Editing a minibinder against a Bacillus DUF2577 protein

The surface covered by the binder had two parts: a helix near the target's N-terminus, and a neighbouring patch of strands and loops that mixed nonpolar side chains with acidic ones. The target was a DUF2577 domain-containing protein from an unclassified Bacillus, possibly a single domain of it, and the binder was a three-helix protein of 89 residues. All structures and binding effects described here came from computation, and none was measured.

Target sequence: MSFPGLINFIQEVSKQTNMNFVFSGEVTSASPLVVRTNDIDLDKEELKIATSAKSGLATGDEVLLIKQGAFFIVVAKVEEVT

Starting binder: SPEEEFQKEYRKLKKELLKVTREFIKNLKEYAEKSGSEKIKKAARKLKRAVKVTAVMLIDNQDVNAMRRLIGLLKAVIADLKAMIAALN

Backbone model:
């Protein structure tokens, strides 16, 4: 069975977003780590985490993600400046 | 305006794609777990990752030419994903 729509979609989106590598996400689970970005849940199979960010993440936290290949690196928790 | 109508349709299709993607990933995970096959589990993880990464890369603000191309592709991929969900059940 062939799914040409899925293949064409992946190819077209890759062309249009190949320079966009910075994303915002929300922690939806701290253990196991799940981060939601653009309404998609990312888990350990798509995530890496910067060592400095490993502790202190809680559900509801906003995080900065950097895409590296097929992985999203959780770089830091972000907060409003007070 | 024609641009506003394209943007409305694109946003509607993007929302539908994300919903169908989440349903597909759930069904694929359940199918792979029930299979007990390491070969199937490995293939499912690769497919899941490709679909997730691509869906995350869809941006809300596209130029008109990009939206016109993506609208057709979104309809096709939504249909493909729905067919895969049906096959997994």
């Amino acid at each position: 069975m062939s799914f040409p729509g899925l293949i064409n979609f992946i190819q077209e989106v890759s062309k249009q977003t190949n320079m966009n590598f910075v994303f915002s996400g929300e922690v939806t689970s701290a253990s196991p780590l799940v981060v939601r970005t653009n309404d998609i849940d990312l888990d350990k199979e798509e995530l890496k985490i910067a060592t400095s960010a490993k502790s202190g993440l809680a559900t509801g936290d906003e995080v900065l993600l950097i895409k590296q290949g097929a992985f999203f690196i959780v770089v830091a928790k972000v907060e409003e400046v007070t | 305006s024609p641009e506003e109508e394209f943007q409305k349709e694109y946003r509607k299709l993007k929302k539908e794609l994300l919903k169908v993607t989440r349903e597909f990933i759930k069904n694929l995970k359940e199918y792979a777990e029930k299979s007990g096959s390491e070969k199937i589990k490995k293939a499912a993880r690769k497919l899941k990752r490709a679909v997730k990464v691509t869906a995350v890369m869809l941006i809300d603000n596209q130029d008109v030419n990009a939206m016109r191309r993506l609208i057709g592709l979104l309809k096709a991929v939504i249909a493909d994903l729905k067919a895969m969900i049906a096959a997994l059940n």

The binder's second helix ran across both parts of the surface, its third lay against the target helix, and its first reached the loop around target D39. Each variant was compared with the parent sequence, meaning the best design up to that point.

The first variant combined R69S and L73F in the binder's third helix. R69 had formed a salt bridge with target E12, and L73 had touched target N8 and E12. Computed binding went up sharply, and both edits entered the parent sequence. The binder settled into a different position, with S69 against target F9 and F73 against target G5, L6 and F9. A broad ring plausibly suited the room left by a glycine between nonpolar side chains, although this variant alone could not separate the edits.

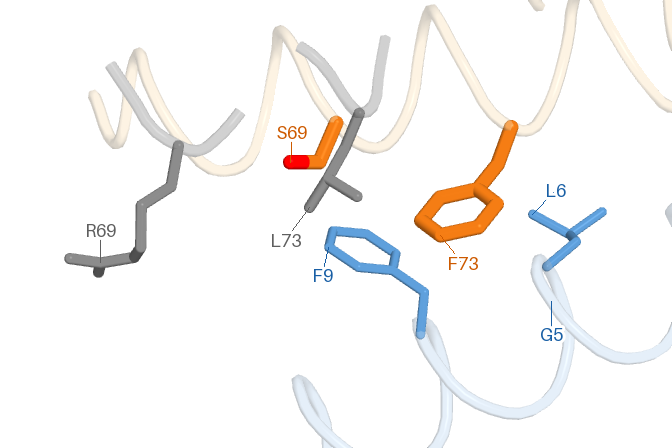
L73F and R69S near target G5, L6 and F9, with the old binder laid onto the new pose, old side chains gray, new ones orange and target residues blue. The close-ups each come from a single predicted structure, whose polar contacts are dashed; only those that persist from model to model count as bonds in the text.

D80Q replaced a third-helix aspartate that hydrogen-bonded to target S2, including its backbone. The edit was expected to reduce affinity greatly. Q80 only grazed target M1. A short carboxylate is well suited to accepting hydrogen bonds near the start of a helix, and the longer, neutral glutamine apparently could not take over that role.

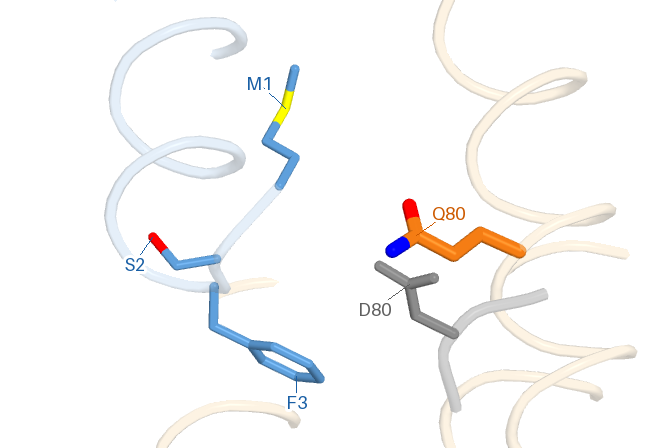
D80Q beside target M1, S2 and F3.

In the second helix, L58A shortened a side chain that rested against target F9 and V13. Computed binding fell steeply. A58 kept no consistent contact with the target, suggesting that a methyl group was too small to cover this nonpolar stretch.

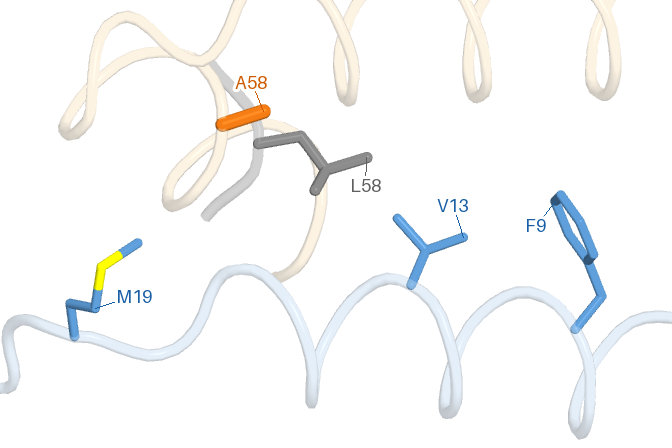
L58A with target F9, V13 and M19.

S69L put leucine where the binder's serine lay next to target F9. A large reduction in affinity was predicted. L69 met target V13 instead, and binder K14 lost its salt bridge to target D39. Accommodating a branched, nonpolar side chain here may have disturbed the fit elsewhere.

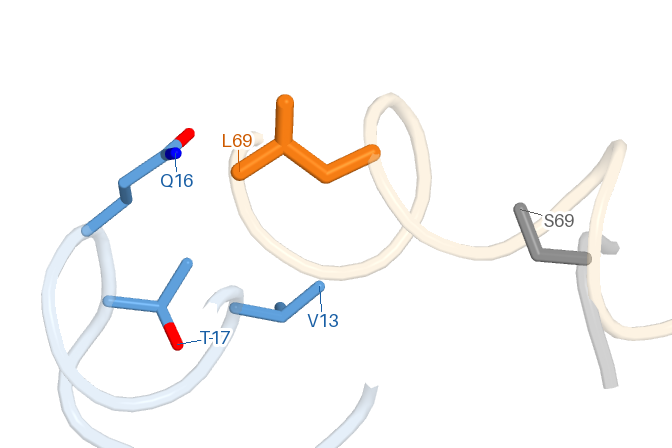
S69L near target V13, Q16 and T17, with the old binder laid onto the new pose.

The next variant paired V53I with F73L. V53, in the second helix, had touched target K67 and F72, while F73 covered target G5, L6 and F9. Together the edits were expected to reduce affinity substantially. I53 contacted target A70 instead, and L73 retained only F9. Losing the ring's coverage was a likely cause, but the larger residue at 53 could also have contributed.

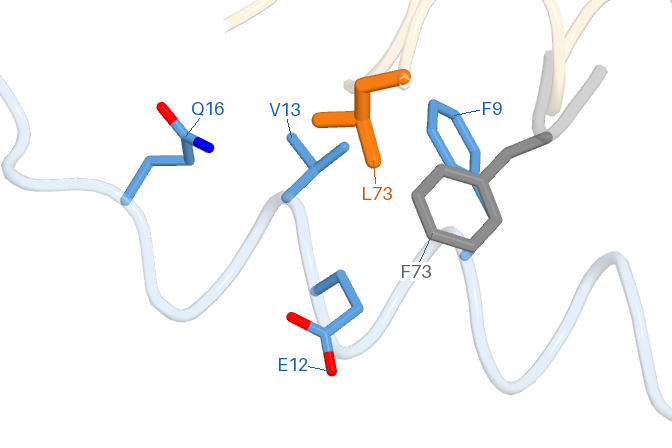
F73L with target F9, E12, V13 and Q16, the old binder laid onto the new pose.

A55W enlarged a second-helix alanine that just brushed target I40. Computed binding went down. W55 lay against I40 and hydrogen-bonded to the backbone of target N38, but binder L18 and V56 both lost contact with I40. The indole seemed to gain its contacts at its neighbours' expense.

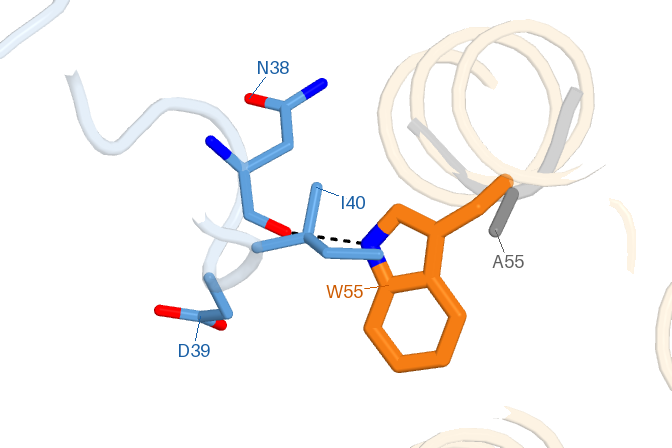
A55W beside target N38, D39 and I40.

L58I and D60E were made together in the second helix. L58 had contacted target F9 and V13, and D60 had touched target F23 and hydrogen-bonded to target N38. Predicted affinity was essentially unchanged, so the parent sequence stayed. I58 kept only V13, while E60 preserved both of the aspartate's interactions. The retained chemistry, one nonpolar side chain and one acid, probably explained the tolerance.

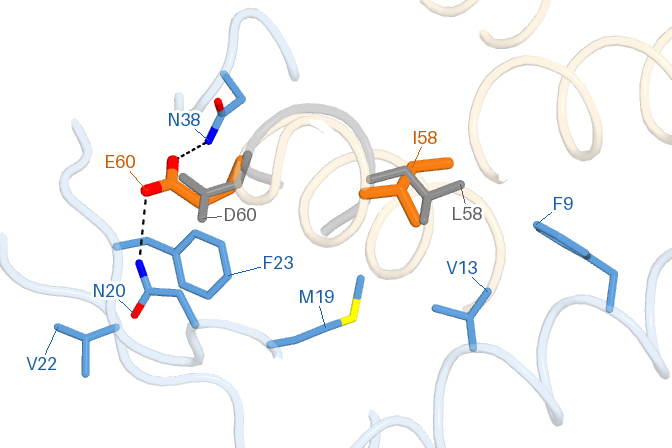
L58I and D60E among target F9, V13, M19, N20, F23 and N38.

A55L returned to the binder alanine at the edge of target I40. This time computed binding dropped heavily. L55 made contact with I40, while binder L18 again came away from target D39 and I40. Both larger residues therefore appeared to crowd this loop, though the contacts did not show why leucine cost more than tryptophan.

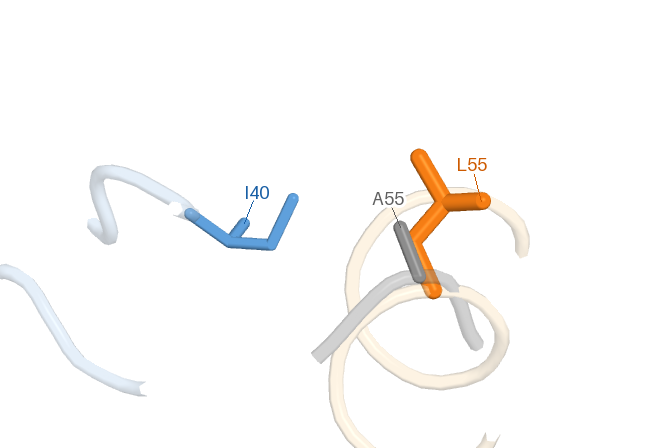
A55L next to target I40.

L58V and F73H changed two binder residues facing the target helix, the leucine on F9 and V13 and the phenylalanine on G5, L6 and F9. Computed binding held about level, and neither edit was kept. V58 still reached V13, and H73 touched the same three residues as the phenylalanine. This suggested that a flat ring could serve at 73 even when more polar, and that reaching V13 might be enough at 58.

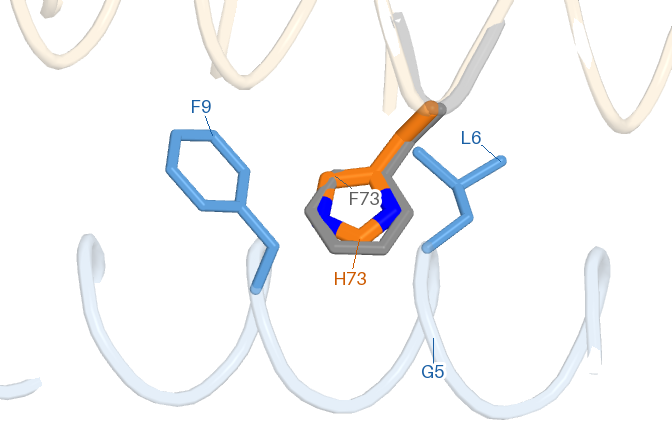
F73H against target G5, L6 and F9.

L70V shortened a third-helix leucine that leaned on target F9. The edit was expected to reduce affinity by a wide margin. V70 touched target I10 and V13 instead, and binder F24 and L47 lost their contacts with target L6 and F3, respectively. The shorter, beta-branched side chain probably changed how the helices nested together.

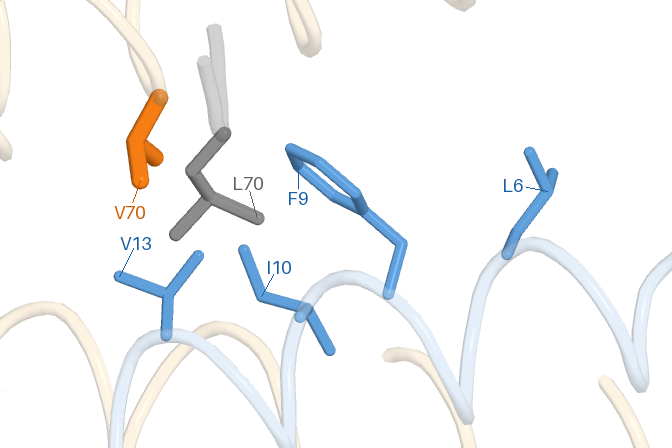
L70V with target L6, F9, I10 and V13.

A50G removed a second-helix methyl group that sat against target I10. It was expected to enhance affinity, and it joined the parent sequence. G50 made only slight contact with I10, with no other contact changes evident. Glycine usually destabilizes a helix, so the gain may have reflected relief of a tight spot, but the contacts did not establish that.

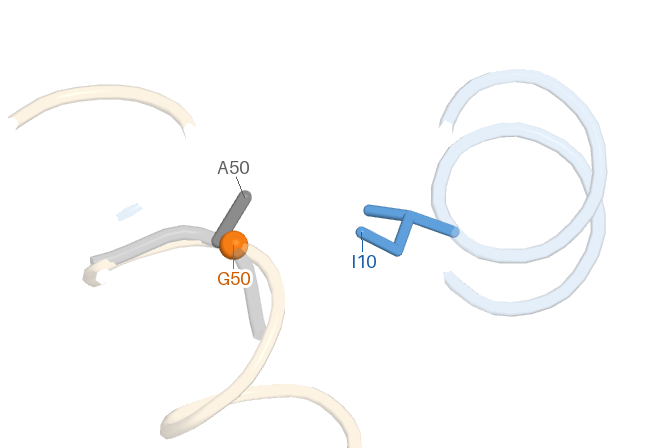
A50G opposite target I10.

S69R restored the binder's original arginine in place of the serine beside target F9. Computed binding hardly moved, and serine was retained. R69 touched F9 and regained the salt bridge with target E12, which evidently brought little net benefit. Since arginine and serine performed alike here, the first variant's large gain most likely came from L73F.

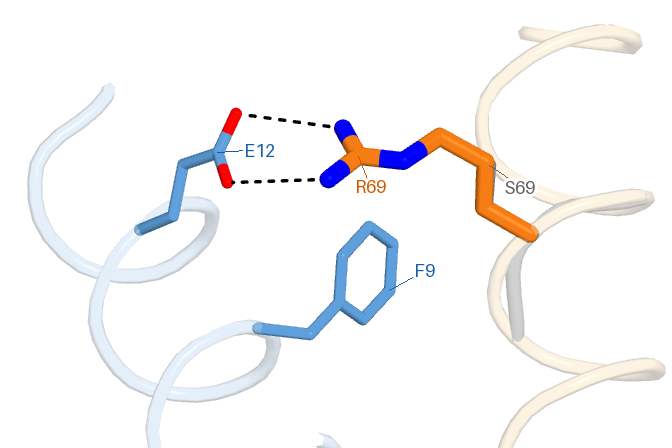
S69R with target F9 and E12.

L47I and I59L swapped isomers at two second-helix positions. L47 had contacted target F3 and L6, and I59 target N38 and I40. The pair was predicted to reduce affinity severely. I47 kept only F3, whereas L59 kept both partners. Binder V51 also lost target L6, and the salt bridge from binder K14 to target D39 disappeared. Poorer coverage of L6 was a plausible cause, though neither edit was tested alone.

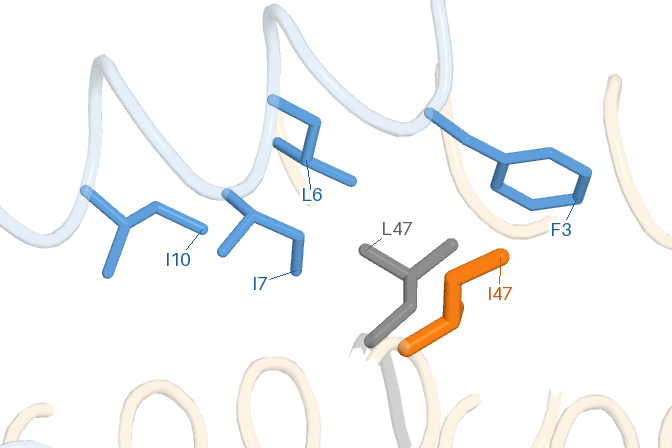
L47I near target F3, L6, I7 and I10.

L70W placed a much larger residue at the binder leucine touching target F9. Computed binding went down markedly. W70 reached target F9, I10 and V13, but binder L58 lost F9 and V13, and binder V51 lost target L6. With both valine and tryptophan faring poorly, this position seemed to need leucine's particular size and shape.

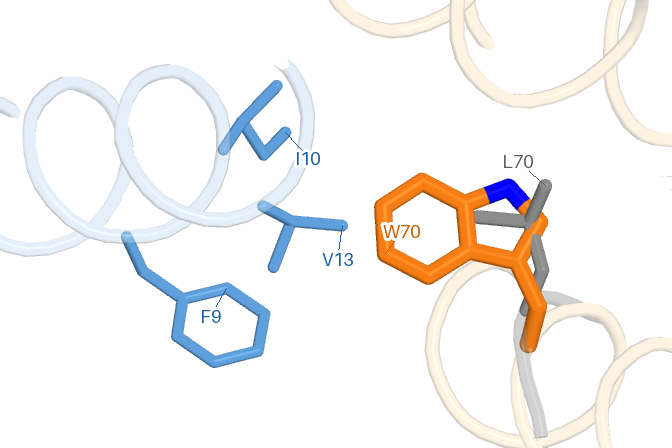
L70W against target F9, I10 and V13, with the old binder laid onto the new pose.

Y31V altered a first-helix tyrosine that had no lasting contact with the target. No appreciable change in affinity was predicted, and the edit was not carried forward. V31 also stayed clear of the target, which probably accounted for the lack of effect.

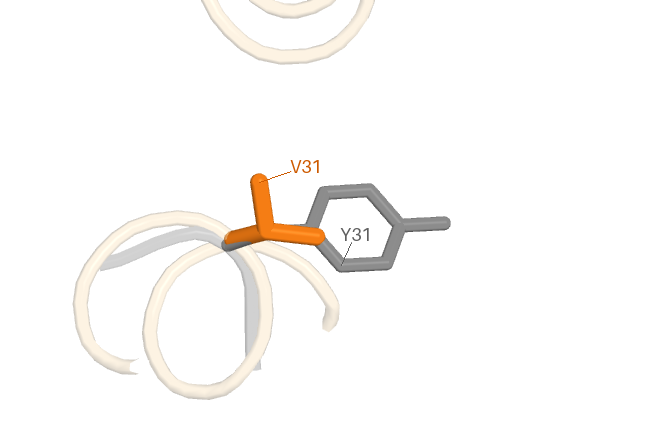
Y31V, with no target residue close enough to be drawn.

R49Y and K52L removed two positive charges from the second helix. R49 had hydrogen-bonded to the backbone of target E45 and touched target E45, E46, A70 and F71. K52 had lain along target I40, hydrogen-bonded to the backbone of target D41 and formed a salt bridge with E46. Computed binding declined strongly. Y49 touched E46 and A70 and bonded to the backbone of target G69, while L52 still touched I40 and E46 but made no polar bonds. The acidic patch was probably left short of partners, though the loss could not be assigned to either edit.

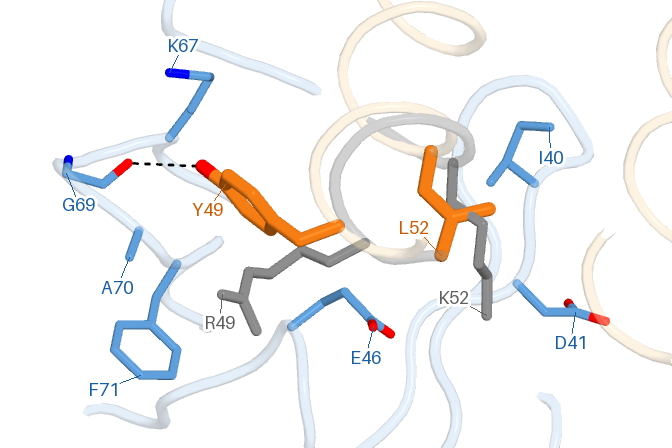
R49Y and K52L with target I40, D41, E46, G69, A70 and F71.

G50L and K52I replaced the binder glycine close to target I10 and the lysine bonded to target D41 and E46. This combination was expected to reduce affinity drastically. The binder changed position, L50 met target L6, and I52 touched target I40 and E46 without the lysine's hydrogen bond or salt bridge. Crowding at 50, the missing charge at 52, or both could have been responsible.

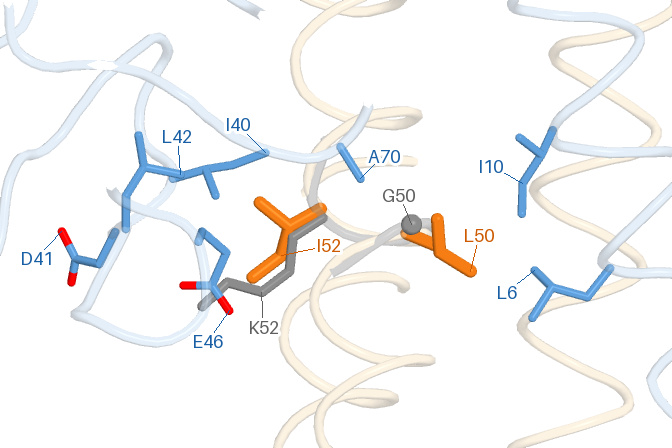
G50L and K52I with target L6, I10, I40, D41 and E46.

The best design overall carried A50G, R69S and L73F. Its computed binding was far stronger than that of the starting binder, and its interface was predicted with confidence.

Final binder: SPEEEFQKEYRKLKKELLKVTREFIKNLKEYAEKSGSEKIKKAARKLKRGVKVTAVMLIDNQDVNAMRSLIGFLKAVIADLKAMIAALN

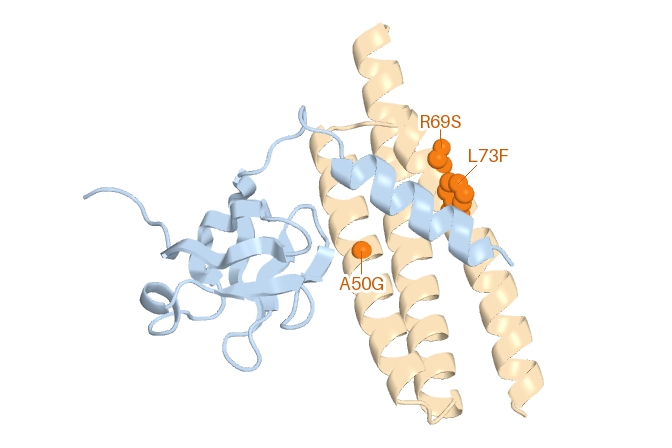
The whole final complex, with the target pale blue, the binder pale orange and the side chains that differ from the start as orange spheres.

Along the target helix, the predictions favored closely fitted nonpolar coverage: a ring at binder 73 over target G5, L6 and F9, leucine at 70 against F9, and an aliphatic residue larger than alanine at 58 to reach V13. At the start of that helix, they favored aspartate at binder 80 for hydrogen bonds to target S2, with binder L47 covering F3 and L6, although L47 was only changed alongside another edit. Binder 69 accepted serine or arginine, but not leucine.

On the strands and loops, the favored design placed binder V53, V56, M57 and I59 across target F23, N38, I40, K67 and F72; V56 and M57 were never varied. Binder R49 and K52 supplied long, positive side chains for the region around target D41, E45 and E46, a preference inferred from paired edits. The predictions also favored small residues at two binder positions, glycine at 50 opposite target I10 and alanine at 55 beside target I40. They weighed against stripping charge from the face that met the acidic patch, and against adding bulk that won new contacts by displacing existing ones.